# Mutating a minibinder against a stress-response A/B barrel protein

The target is a stress-response A/B barrel domain-containing protein from Verrucomicrobiota, and the sequence used here may be just one domain of it. Its binding site consists mostly of β-strands, with contributions from loops and helices. The binder is a 93-residue minibinder.

Target sequence: MVHHVVLFKLKPEVTPARIEEMMMNTRMQLLKIPEVLSIKCGKRIDPELPWPFFIAIDFESMDKFEIFREDPIQVKFMEEVIKPNTADSLSLDFEMDPGKDVRFS

Starting binder: GNEVTIRARARRTGKNELFLTLDIDGDEVVVDVKTNNLEDFVDIAVIAAVVAMILVQERKGRKLPDSAIVDIRDEDGEEETVRVPIPSDDDDQ

Computed backbone of the complex, before any changes:
């Protein structure tokens, strides 16, 4: 299983209402992509903390993750929802050993 | 336990890329970290380590600890230890 987690810094003009809109669009658009096993997204309660918005997506394998990365829905989502509202990103990718859930390497 | 120890070995693999090998209370995890700015290398490594720990604990059905102790060692053998408090009131919002 692959865990893809991205944390974002937001542009200064992004309001709490815009963050809620981004969260809604994340679920509505990306869940349409067949390779996506699950999506979590959220915001920090304390807006003074760094990295106030995140998306976490699970995939069955690296091959499925690569298919997701090229999906037109994902590409459009990045261009229309993420890129206009974010100033920076921190991407964390975790890959599991196939067939075992107690080992991470 | 109310405390989790994370031992991180960090290797810079590019201008804006780290590779972390984590030992999270005996569970090994590897993490690829990509960002646009590595000026705060330790802070980024700590964030990645804590996120990895949260995901491991959740997947194993374990409760989150009260704090995480992150011990970071880079390629030059330089070490830094950071204590990170973890909110306890169901605050993964």
């Amino acid at each position: 299983m692959v865990h893809h987690v991205v944390l974002f810094k937001l542009k200064p003009e992004v309001t709490p209402a815009r963050i809620e809109e981004m969260m809604m669009n994340t679920r509505m658009q990306l869940l349409k992509i067949p390779e996506v096993l699950s999506i979590k997204c959220g915001k920090r309660i304390d807006p003074e903390l760094p990295w106030p918005f995140f998306i976490a997506i699970d995939f069955e394998s690296m091959d499925k993750f690569e298919i997701f990365r090229e999906d037109p829905i994902q590409v459009k989502f990045m261009e229309e929802v993420i890129k206009p509202n974010t100033a920076d990103s921190l991407s964390l990718d975790f890959e599991m050993d196939p067939g075992k859930d107690v080992r991470f390497s | 336990g109310n405390e989790v120890t994370i031992r991180a070995r960090a290797r810079r693999t590019g201008k804006n890329e780290l590779f972390l090998t984590l030992d999270i209370d005996g569970d090994e995890v590897v993490v690829d970290v990509k960002t646009n700015n590595l000026e705060d290398f330790v802070d980024i490594a700590v964030i990645a380590a804590v996120v990895a720990m949260i995901l491991v604990q959740e997947r194993k059905g374990r409760k989150l600890p009260d704090s995480a102790i992150v011990d970071i060692r880079d390629e030059d053998g330089e070490e830094e230890t950071v204590r990170v408090p973890i909110p306890s009131d169901d605050d993964d919002q």

Every structure and outcome here is a computational prediction, and none comes from an assay.

At the start, the binder's third strand pairs with a target strand: binder Asp32 and Lys34 make backbone hydrogen bonds to target Asp93 and Ser91, respectively. Side chains from this binder strand and from the first helix cover a hydrophobic patch formed by target Val5, Leu90, Leu92 and Phe94. Salt bridges join binder Lys34 to target Asp93 and binder Glu58 to target Lys40.

Each candidate is built from, and compared with, the parent sequence, meaning the best design so far.

## Candidate 1: Q93Y

Q93Y is predicted to be neutral. Gln93, the binder's C-terminal residue, only grazes target Lys43, and tyrosine likewise just brushes target Ile45. The aromatic ring apparently finds little to lie against. Binder Val51 and Ala52 lose their contacts with target Val5 and Phe94 at no evident net cost. The parent sequence stays the same.

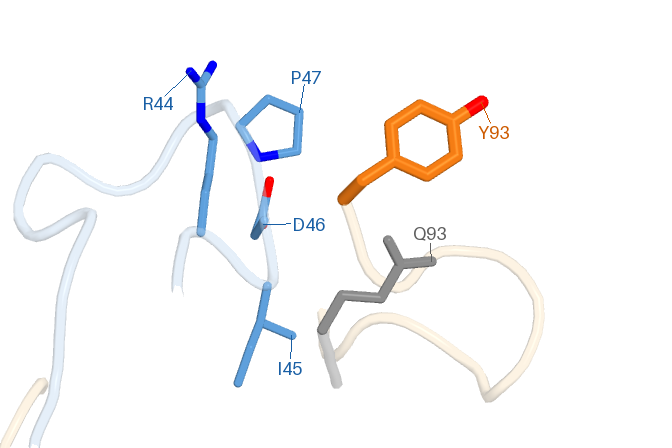
Q93Y near target Arg44, Ile45 and Asp46, with the old binder laid onto the new pose, the old side chain in gray, the new one in orange and target residues in blue. Only one of the repeated predictions is pictured each time, with dashes for its possible hydrogen bonds; a bond that most other predictions lack is treated as absent in the text.

## Candidate 2: I47W

I47W is predicted to weaken binding and is dropped. Ile47, in the binder's first helix, rests against target Leu90. With tryptophan there, the binder cannot be placed reliably. The large indole may not fit a space that suits isoleucine, but there are no dependable new contacts to confirm this.

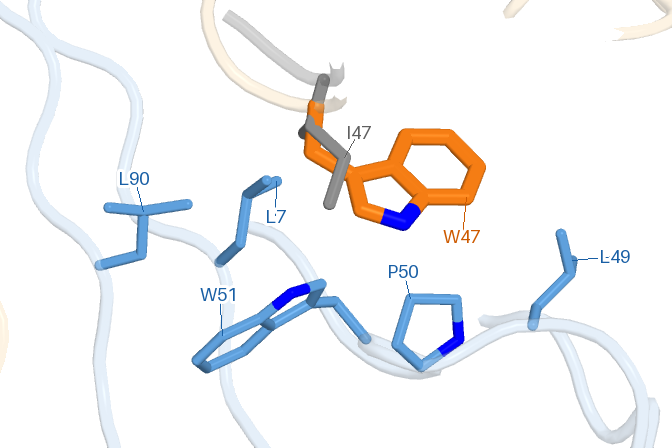
I47W with target Leu7, Leu49, Trp51 and Leu90.

## Candidate 3: R59K

R59K scores about level with the parent sequence and is not kept. Arg59 of the binder's helix lies against target Met96, whereas lysine keeps the positive charge but hardly reaches the methionine. The binder also shifts, so that its Lys34 loses the salt bridge to target Asp93 and approaches the similarly charged target Arg69. These changes look unfavorable, yet the prediction tolerates them.

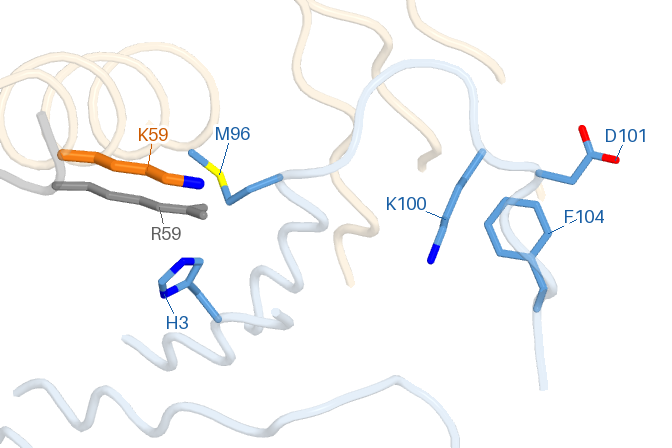
R59K with target His3, Met96 and Lys100.

## Candidate 4: V30K

V30K is predicted to strengthen binding greatly, and it enters the parent sequence. In the binder's third strand, Val30 makes only glancing contact with target Asp93, Phe94 and Glu95, and lysine just skims the first two. Elsewhere, binder Val56 gains packing against target Met96, while binder Val33 loses it against target Leu92.

The contacts do not explain so large a gain. One possibility is that a positive charge suits this acidic stretch of the target even without a salt bridge.

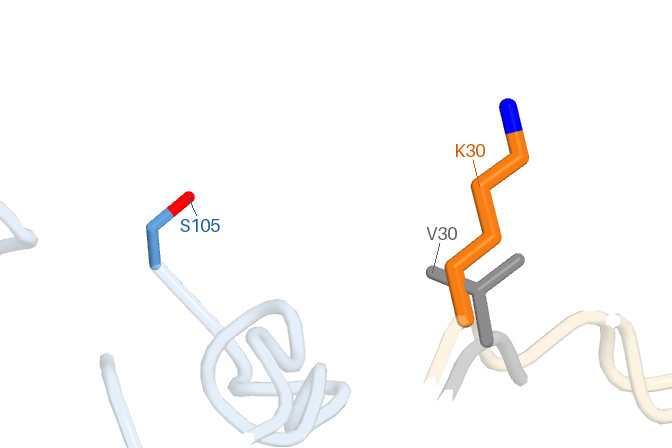
V30K with target Ser105.

## Candidate 5: K34R and D92F

Together, K34R and D92F are predicted to improve binding, and both are carried forward. Binder Arg34 keeps the backbone hydrogen bond that lysine makes to target Ser91. In the binder's tail, Asp92 has no stable partner, but Phe92 settles against target Arg44 and Phe54. Its neighbors engage too: binder Asp91 and Gln93 form backbone hydrogen bonds with target Ile45 and Lys43, respectively.

An aromatic ring can pack well against both arginine and another ring, so phenylalanine plausibly anchors the tail. Its contribution cannot be separated from that of K34R, however.

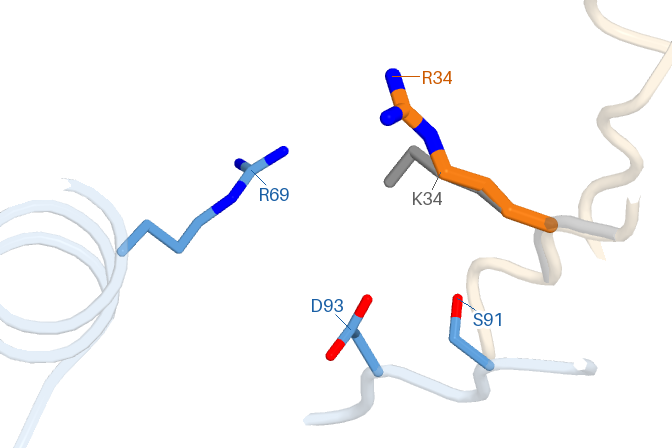
K34R with target Arg69, Ser91 and Asp93.

## Candidate 6: R34Y and R59E

The combination of R34Y and R59E is predicted to be strongly deleterious and is discarded. Binder Tyr34 preserves the backbone bond to target Ser91 but removes a positive charge near target Asp93. In the parent sequence, binder Arg59 contacts target His3 and Met96 and forms a salt bridge with target Asp58. Glutamate gives up that bridge, hydrogen-bonds to His3 and stays against Met96. Binder Ala48 also loses its packing with target Leu92.

Both mutations make the binder more negative near target carboxylates, which may matter, but either could be responsible.

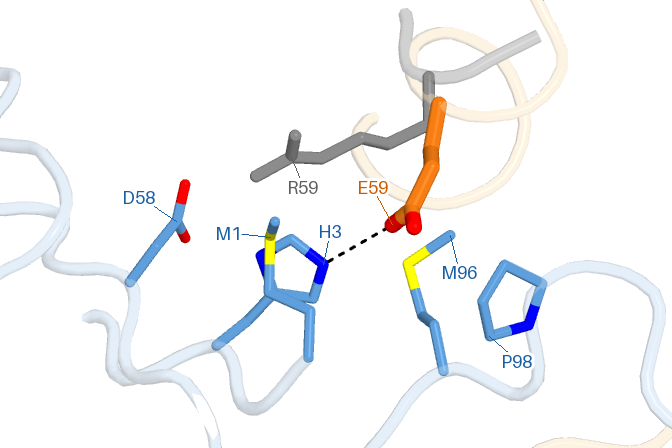
R59E with target Met1, His3, Asp58 and Met96.

## Candidate 7: T35Q and Q93Y

With T35Q and Q93Y, the design scores below the parent sequence, so neither is kept. Thr35, at the end of the binder's third strand, hydrogen-bonds to the backbone of target Ser89 and touches target Leu90. The longer glutamine reaches target Trp51 and Asp88 instead. In the tail, binder Tyr93 lies against target Lys40, abandoning glutamine's hydrogen bonds to target Lys43 and its contact with Ile45. Binder Ala52 also leaves target Phe94.

Q93Y may cost more now that the tail has bonds to lose, though T35Q could equally explain the decline.

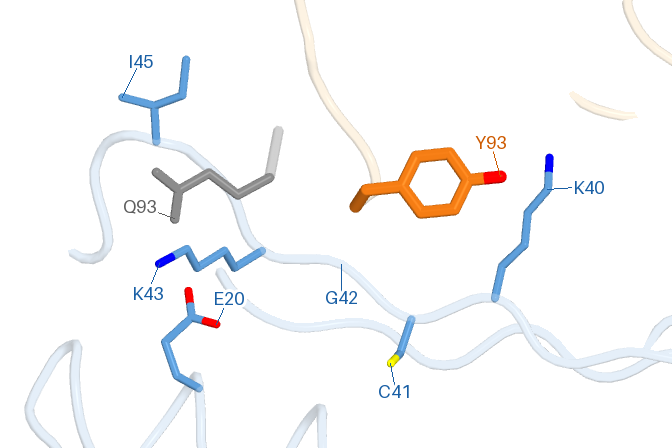
Q93Y with target Lys40, Lys43 and Ile45.

## Candidate 8: R59N

The prediction for R59N is neutral, and the parent sequence stands. Asparagine in the binder's helix still contacts target Met96, but lacks arginine's packing with target His3 and its salt bridge to target Asp58. Binder Ala52 again loses target Phe94. The salt bridge therefore seems to contribute little, as is common for ion pairs that compete with water.

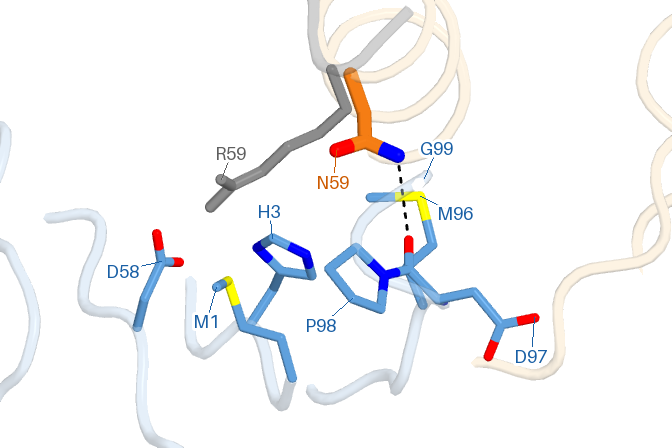
R59N with target His3, Asp58 and Met96.

## Candidate 9: V29L

V29L is predicted to leave binding essentially unchanged and is not adopted. Valine and leucine both rest on target Phe94 from the binder's third strand, suggesting that either aliphatic side chain covers the ring adequately. Binder Arg59 gains a hydrogen bond to target His3, while binder Ala52 loses contact with Phe94.

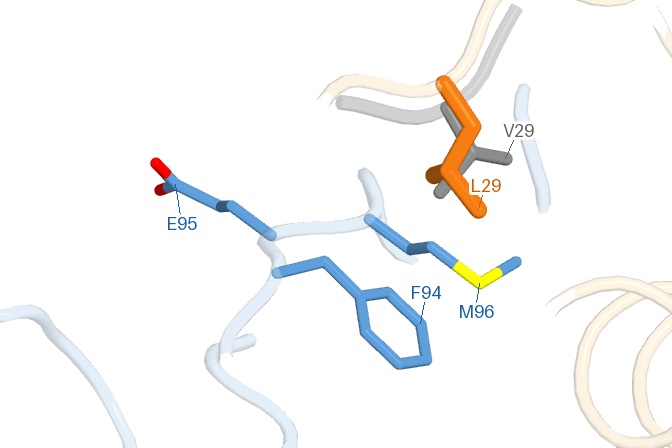
V29L with target Phe94, Glu95 and Met96.

## Candidate 10: R59E and K60R

R59E with K60R is predicted to be beneficial, and both join the parent sequence. Binder Glu59 trades the salt bridge to target Asp58 for a hydrogen bond to target His3, remaining against target Met96. Binder Lys60 has no lasting contact, whereas Arg60 also lies against Met96. Binder Leu55 gains packing with His3.

This end of the helix appears to fit the target more closely, although neither mutation is tested alone. Since R59E also occurs in candidate 6, suspicion there shifts toward R34Y or that particular combination.

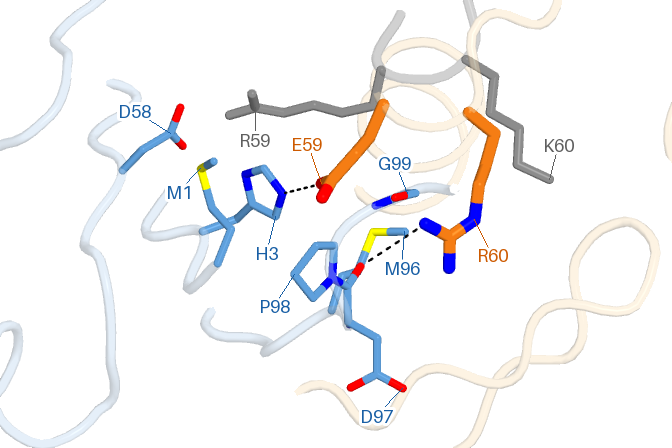
R59E and K60R with target His3, Asp58 and Met96.

## Candidate 11: K30H and R60T

K30H and R60T together are predicted to impair binding severely, and both are rejected. Binder His30, like lysine, only skirts target Asp93, Phe94 and Glu95. The short binder Thr60 replaces arginine's packing against target Met96 with marginal contacts to that residue and target Lys100.

Histidine is mostly uncharged at neutral pH, so both positions lose positive charge. That loss, the reduced packing, or both may account for the result.

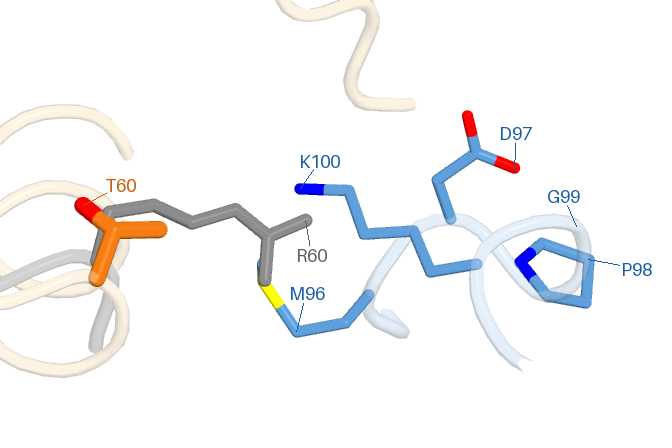
R60T with target Met96, Asp97 and Lys100.

## Candidate 12: D27R and R62E

The design with D27R and R62E scores about the same as the parent sequence, which is retained. Binder Asp27 has no regular partner, while Arg27 hydrogen-bonds to the backbone of target Asp97. Binder loop position 62 stays unengaged with either charge.

Binder Val29, Val33 and Val51 gain packing with target Met96, Leu92 and Phe94, respectively. However, binder Thr35 and Ile44 leave target Leu90, and Thr35 loses its bond to target Ser89. Gains toward one end of the interface may offset losses at the other.

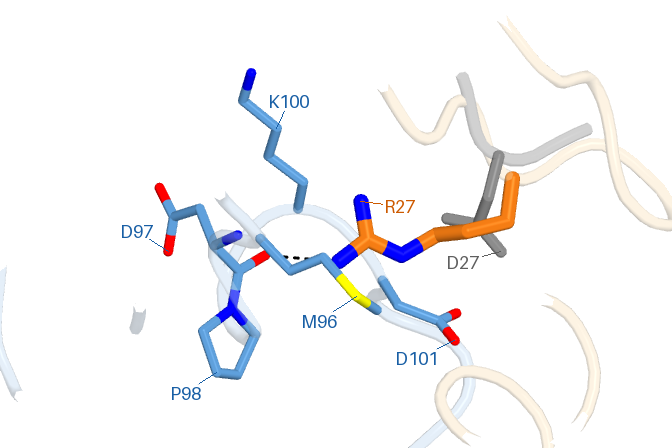
D27R with target Met96, Asp97 and Lys100.

## Candidate 13: V31F and F92G

V31F combined with F92G is predicted to weaken binding sharply and is set aside. Binder Val31 normally sits against target Leu92 and Phe94. Here the binder adopts a different pose, in which Phe31 meets target Lys43, Arg44 and Phe54. The last two are the former partners of binder Phe92, whose glycine replacement makes no persistent contact.

Crowding in the central strand and loss of the tail's aromatic anchor are both plausible causes.

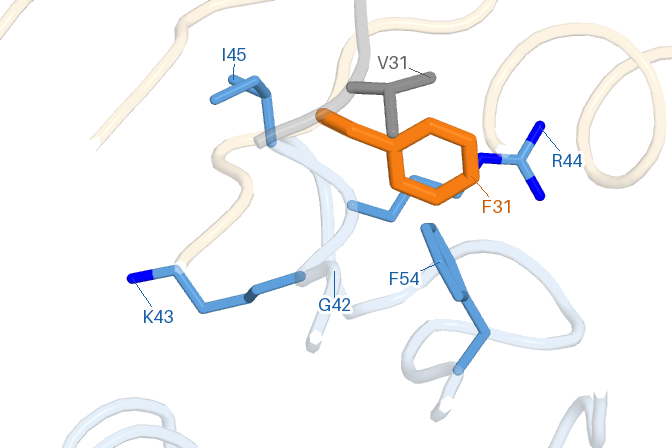
V31F with target Lys43, Arg44 and Phe54, with the old binder laid onto the new pose.

## Candidate 14: F19R and D27R

F19R plus D27R is predicted to be neutral, and neither is carried forward. Position 19, in the binder's second strand, has no stable target contact as phenylalanine or arginine. Binder Arg27, replacing an unengaged aspartate, only brushes target Met96, Asp97, Lys100 and Val102.

Much of the exchange in candidate 12 recurs: binder Val33 and Val51 gain packing, while binder Thr35 and Ile44 lose their contacts. The shared D27R may be behind this rearrangement.

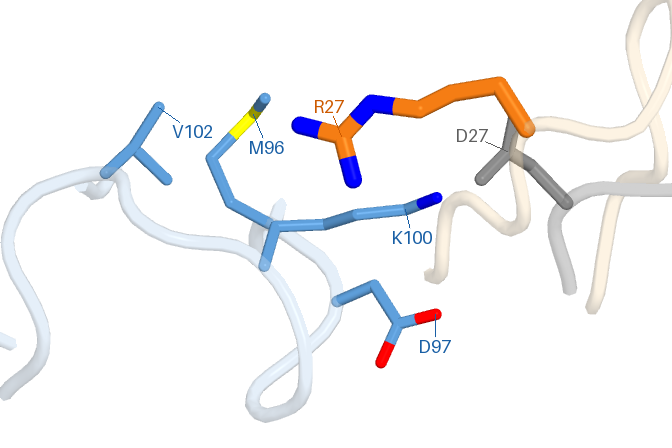
D27R with target Met96, Asp97, Lys100 and Val102.

## Candidate 15: R34Y and L55A

Pairing R34Y with L55A is predicted to impair binding, so the parent sequence is unchanged. There, binder Arg34 bonds to the backbone of target Ser91 and forms a salt bridge with target Asp93, despite the nearby positive charge of target Arg69. Binder Leu55 covers target His3 and Phe94.

The mutant docks differently, with Tyr34 at target Arg27 and Cys41, and Ala55 at target Pro50 and Trp51. Removing a salt bridge and shrinking a hydrophobic side chain may together make the original pose less favorable.

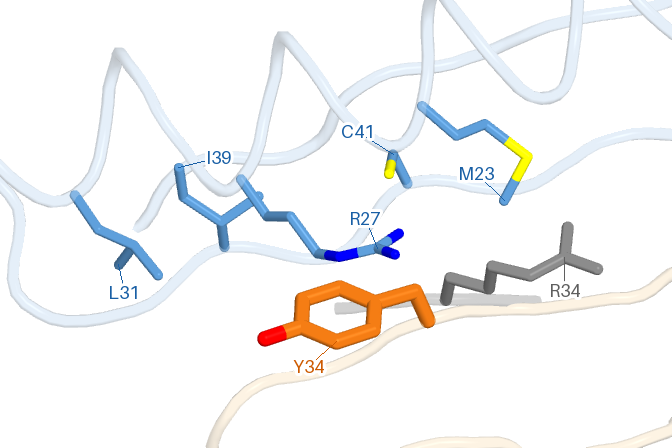
R34Y with target Met23, Arg27 and Cys41, with the old binder laid onto the new pose.

## Candidate 16: R34K and D91V

R34K with D91V scores below the parent sequence and is dropped. Binder Lys34 keeps the backbone bond to target Ser91 and stays near target Arg69, but lacks the compensating salt bridge to target Asp93. Binder Val91 packs against target Ile45 in place of aspartate's backbone hydrogen bond.

The tail rearranges: binder Phe92 exchanges target Arg44 for Lys40, and binder Gln93 loses its backbone bond to target Lys43. Binder Ile47 also moves from target Leu90 to Leu7 and Leu49. The new packing apparently fails to repay the lost interactions.

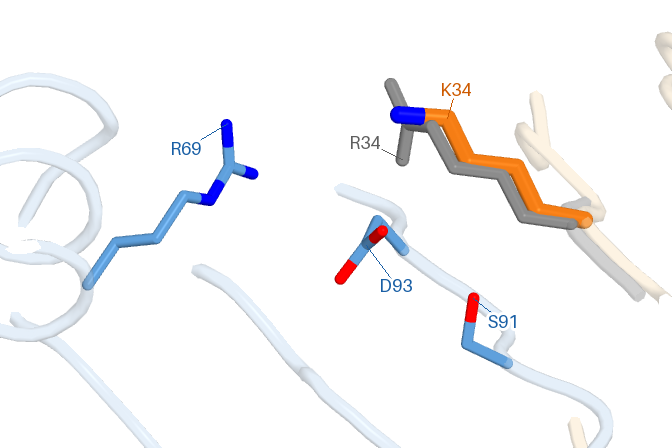
R34K with target Arg69, Ser91 and Asp93.

## Candidate 17: T35H and E59M

T35H and E59M are jointly predicted to be highly deleterious and are not kept. Binder His35 contacts target Trp51 and Leu90 and hydrogen-bonds to target Asp88, but threonine's bond to the target Ser89 backbone disappears. Binder Met59 lies against target His3, Phe94 and Met96, without glutamate's hydrogen bond to His3. Binder Asn36 loses its bond to Asp88, and binder Val51 and Ala52 come away from target Val5 and Phe94.

As in candidate 7, a larger residue at binder position 35 may disturb the end of the strand, though neither candidate isolates the effect.

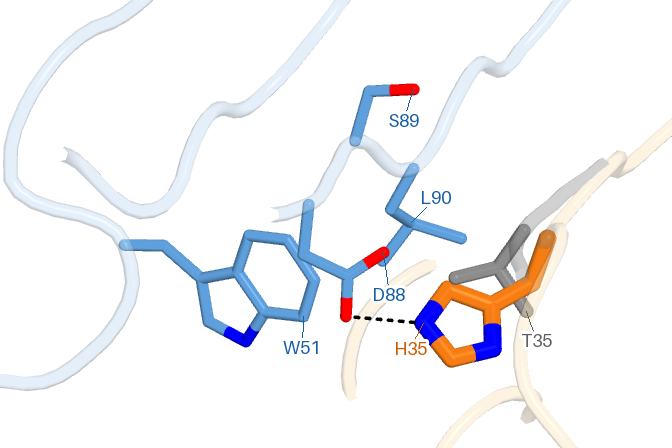
T35H with target Trp51, Asp88, Ser89 and Leu90.

## Candidate 18: I44V and A48W

The design carrying I44V and A48W scores far below the parent sequence and is discarded. In the binder's helix, Ile44 rests on target Leu90 and Ala48 lightly touches target Leu92. The mutant has no reliable pose, so its contacts cannot explain the outcome. Tryptophan may be too bulky between helix and sheet, and valine may cover Leu90 less well.

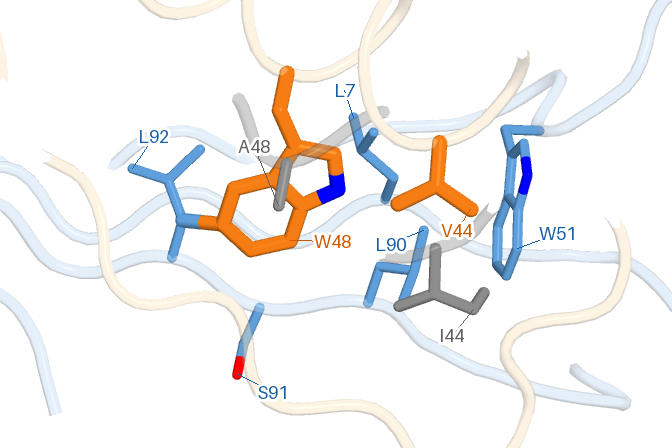
I44V and A48W with target Leu7, Trp51, Leu90 and Leu92.

## What this target wants from a binder

The best design is candidate 10, which carries V30K, K34R, R59E, K60R and D92F. It scores far above the starting binder, and its interface is predicted with confidence.

Final binder: GNEVTIRARARRTGKNELFLTLDIDGDEVKVDVRTNNLEDFVDIAVIAAVVAMILVQEERGRKLPDSAIVDIRDEDGEEETVRVPIPSDDDFQ

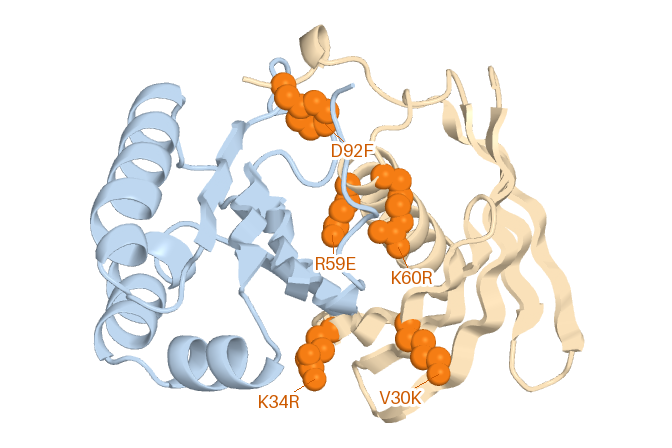
The final complex, with the target in pale blue, the binder in pale orange and the side chains that differ from the start as orange spheres.

The predictions favor a binder strand that pairs with target Ser91 and Asp93, backed by aliphatic side chains over target Leu90, Leu92 and Phe94. Binder Val29, Val31, Ile44, Ile47, Val51, Ala52, Leu55 and Val56 supply this surface, and leucine is tolerated at position 29.

Around that core, they favor lysine at binder position 30, the only gain traced to a single mutation. Support for the other preferences comes from paired mutations: binder Arg34 near target Asp93, a compact Thr35 bonding to target Ser89, and Glu59 with Arg60 around target His3 and Met96. In the tail, they favor an aromatic binder Phe92 against target Arg44 and Phe54, flanked by backbone hydrogen bonds.

The predictions argue against bulky aromatics in the core, most directly at binder position 47 and, in combination with other mutations, at 31 and 48. Designs with tyrosine at 34, larger residues at 35 or much smaller ones at 55, 60 or 92 also fare poorly. Charge changes at peripheral binder positions 19, 27 and 62 bring no predicted benefit.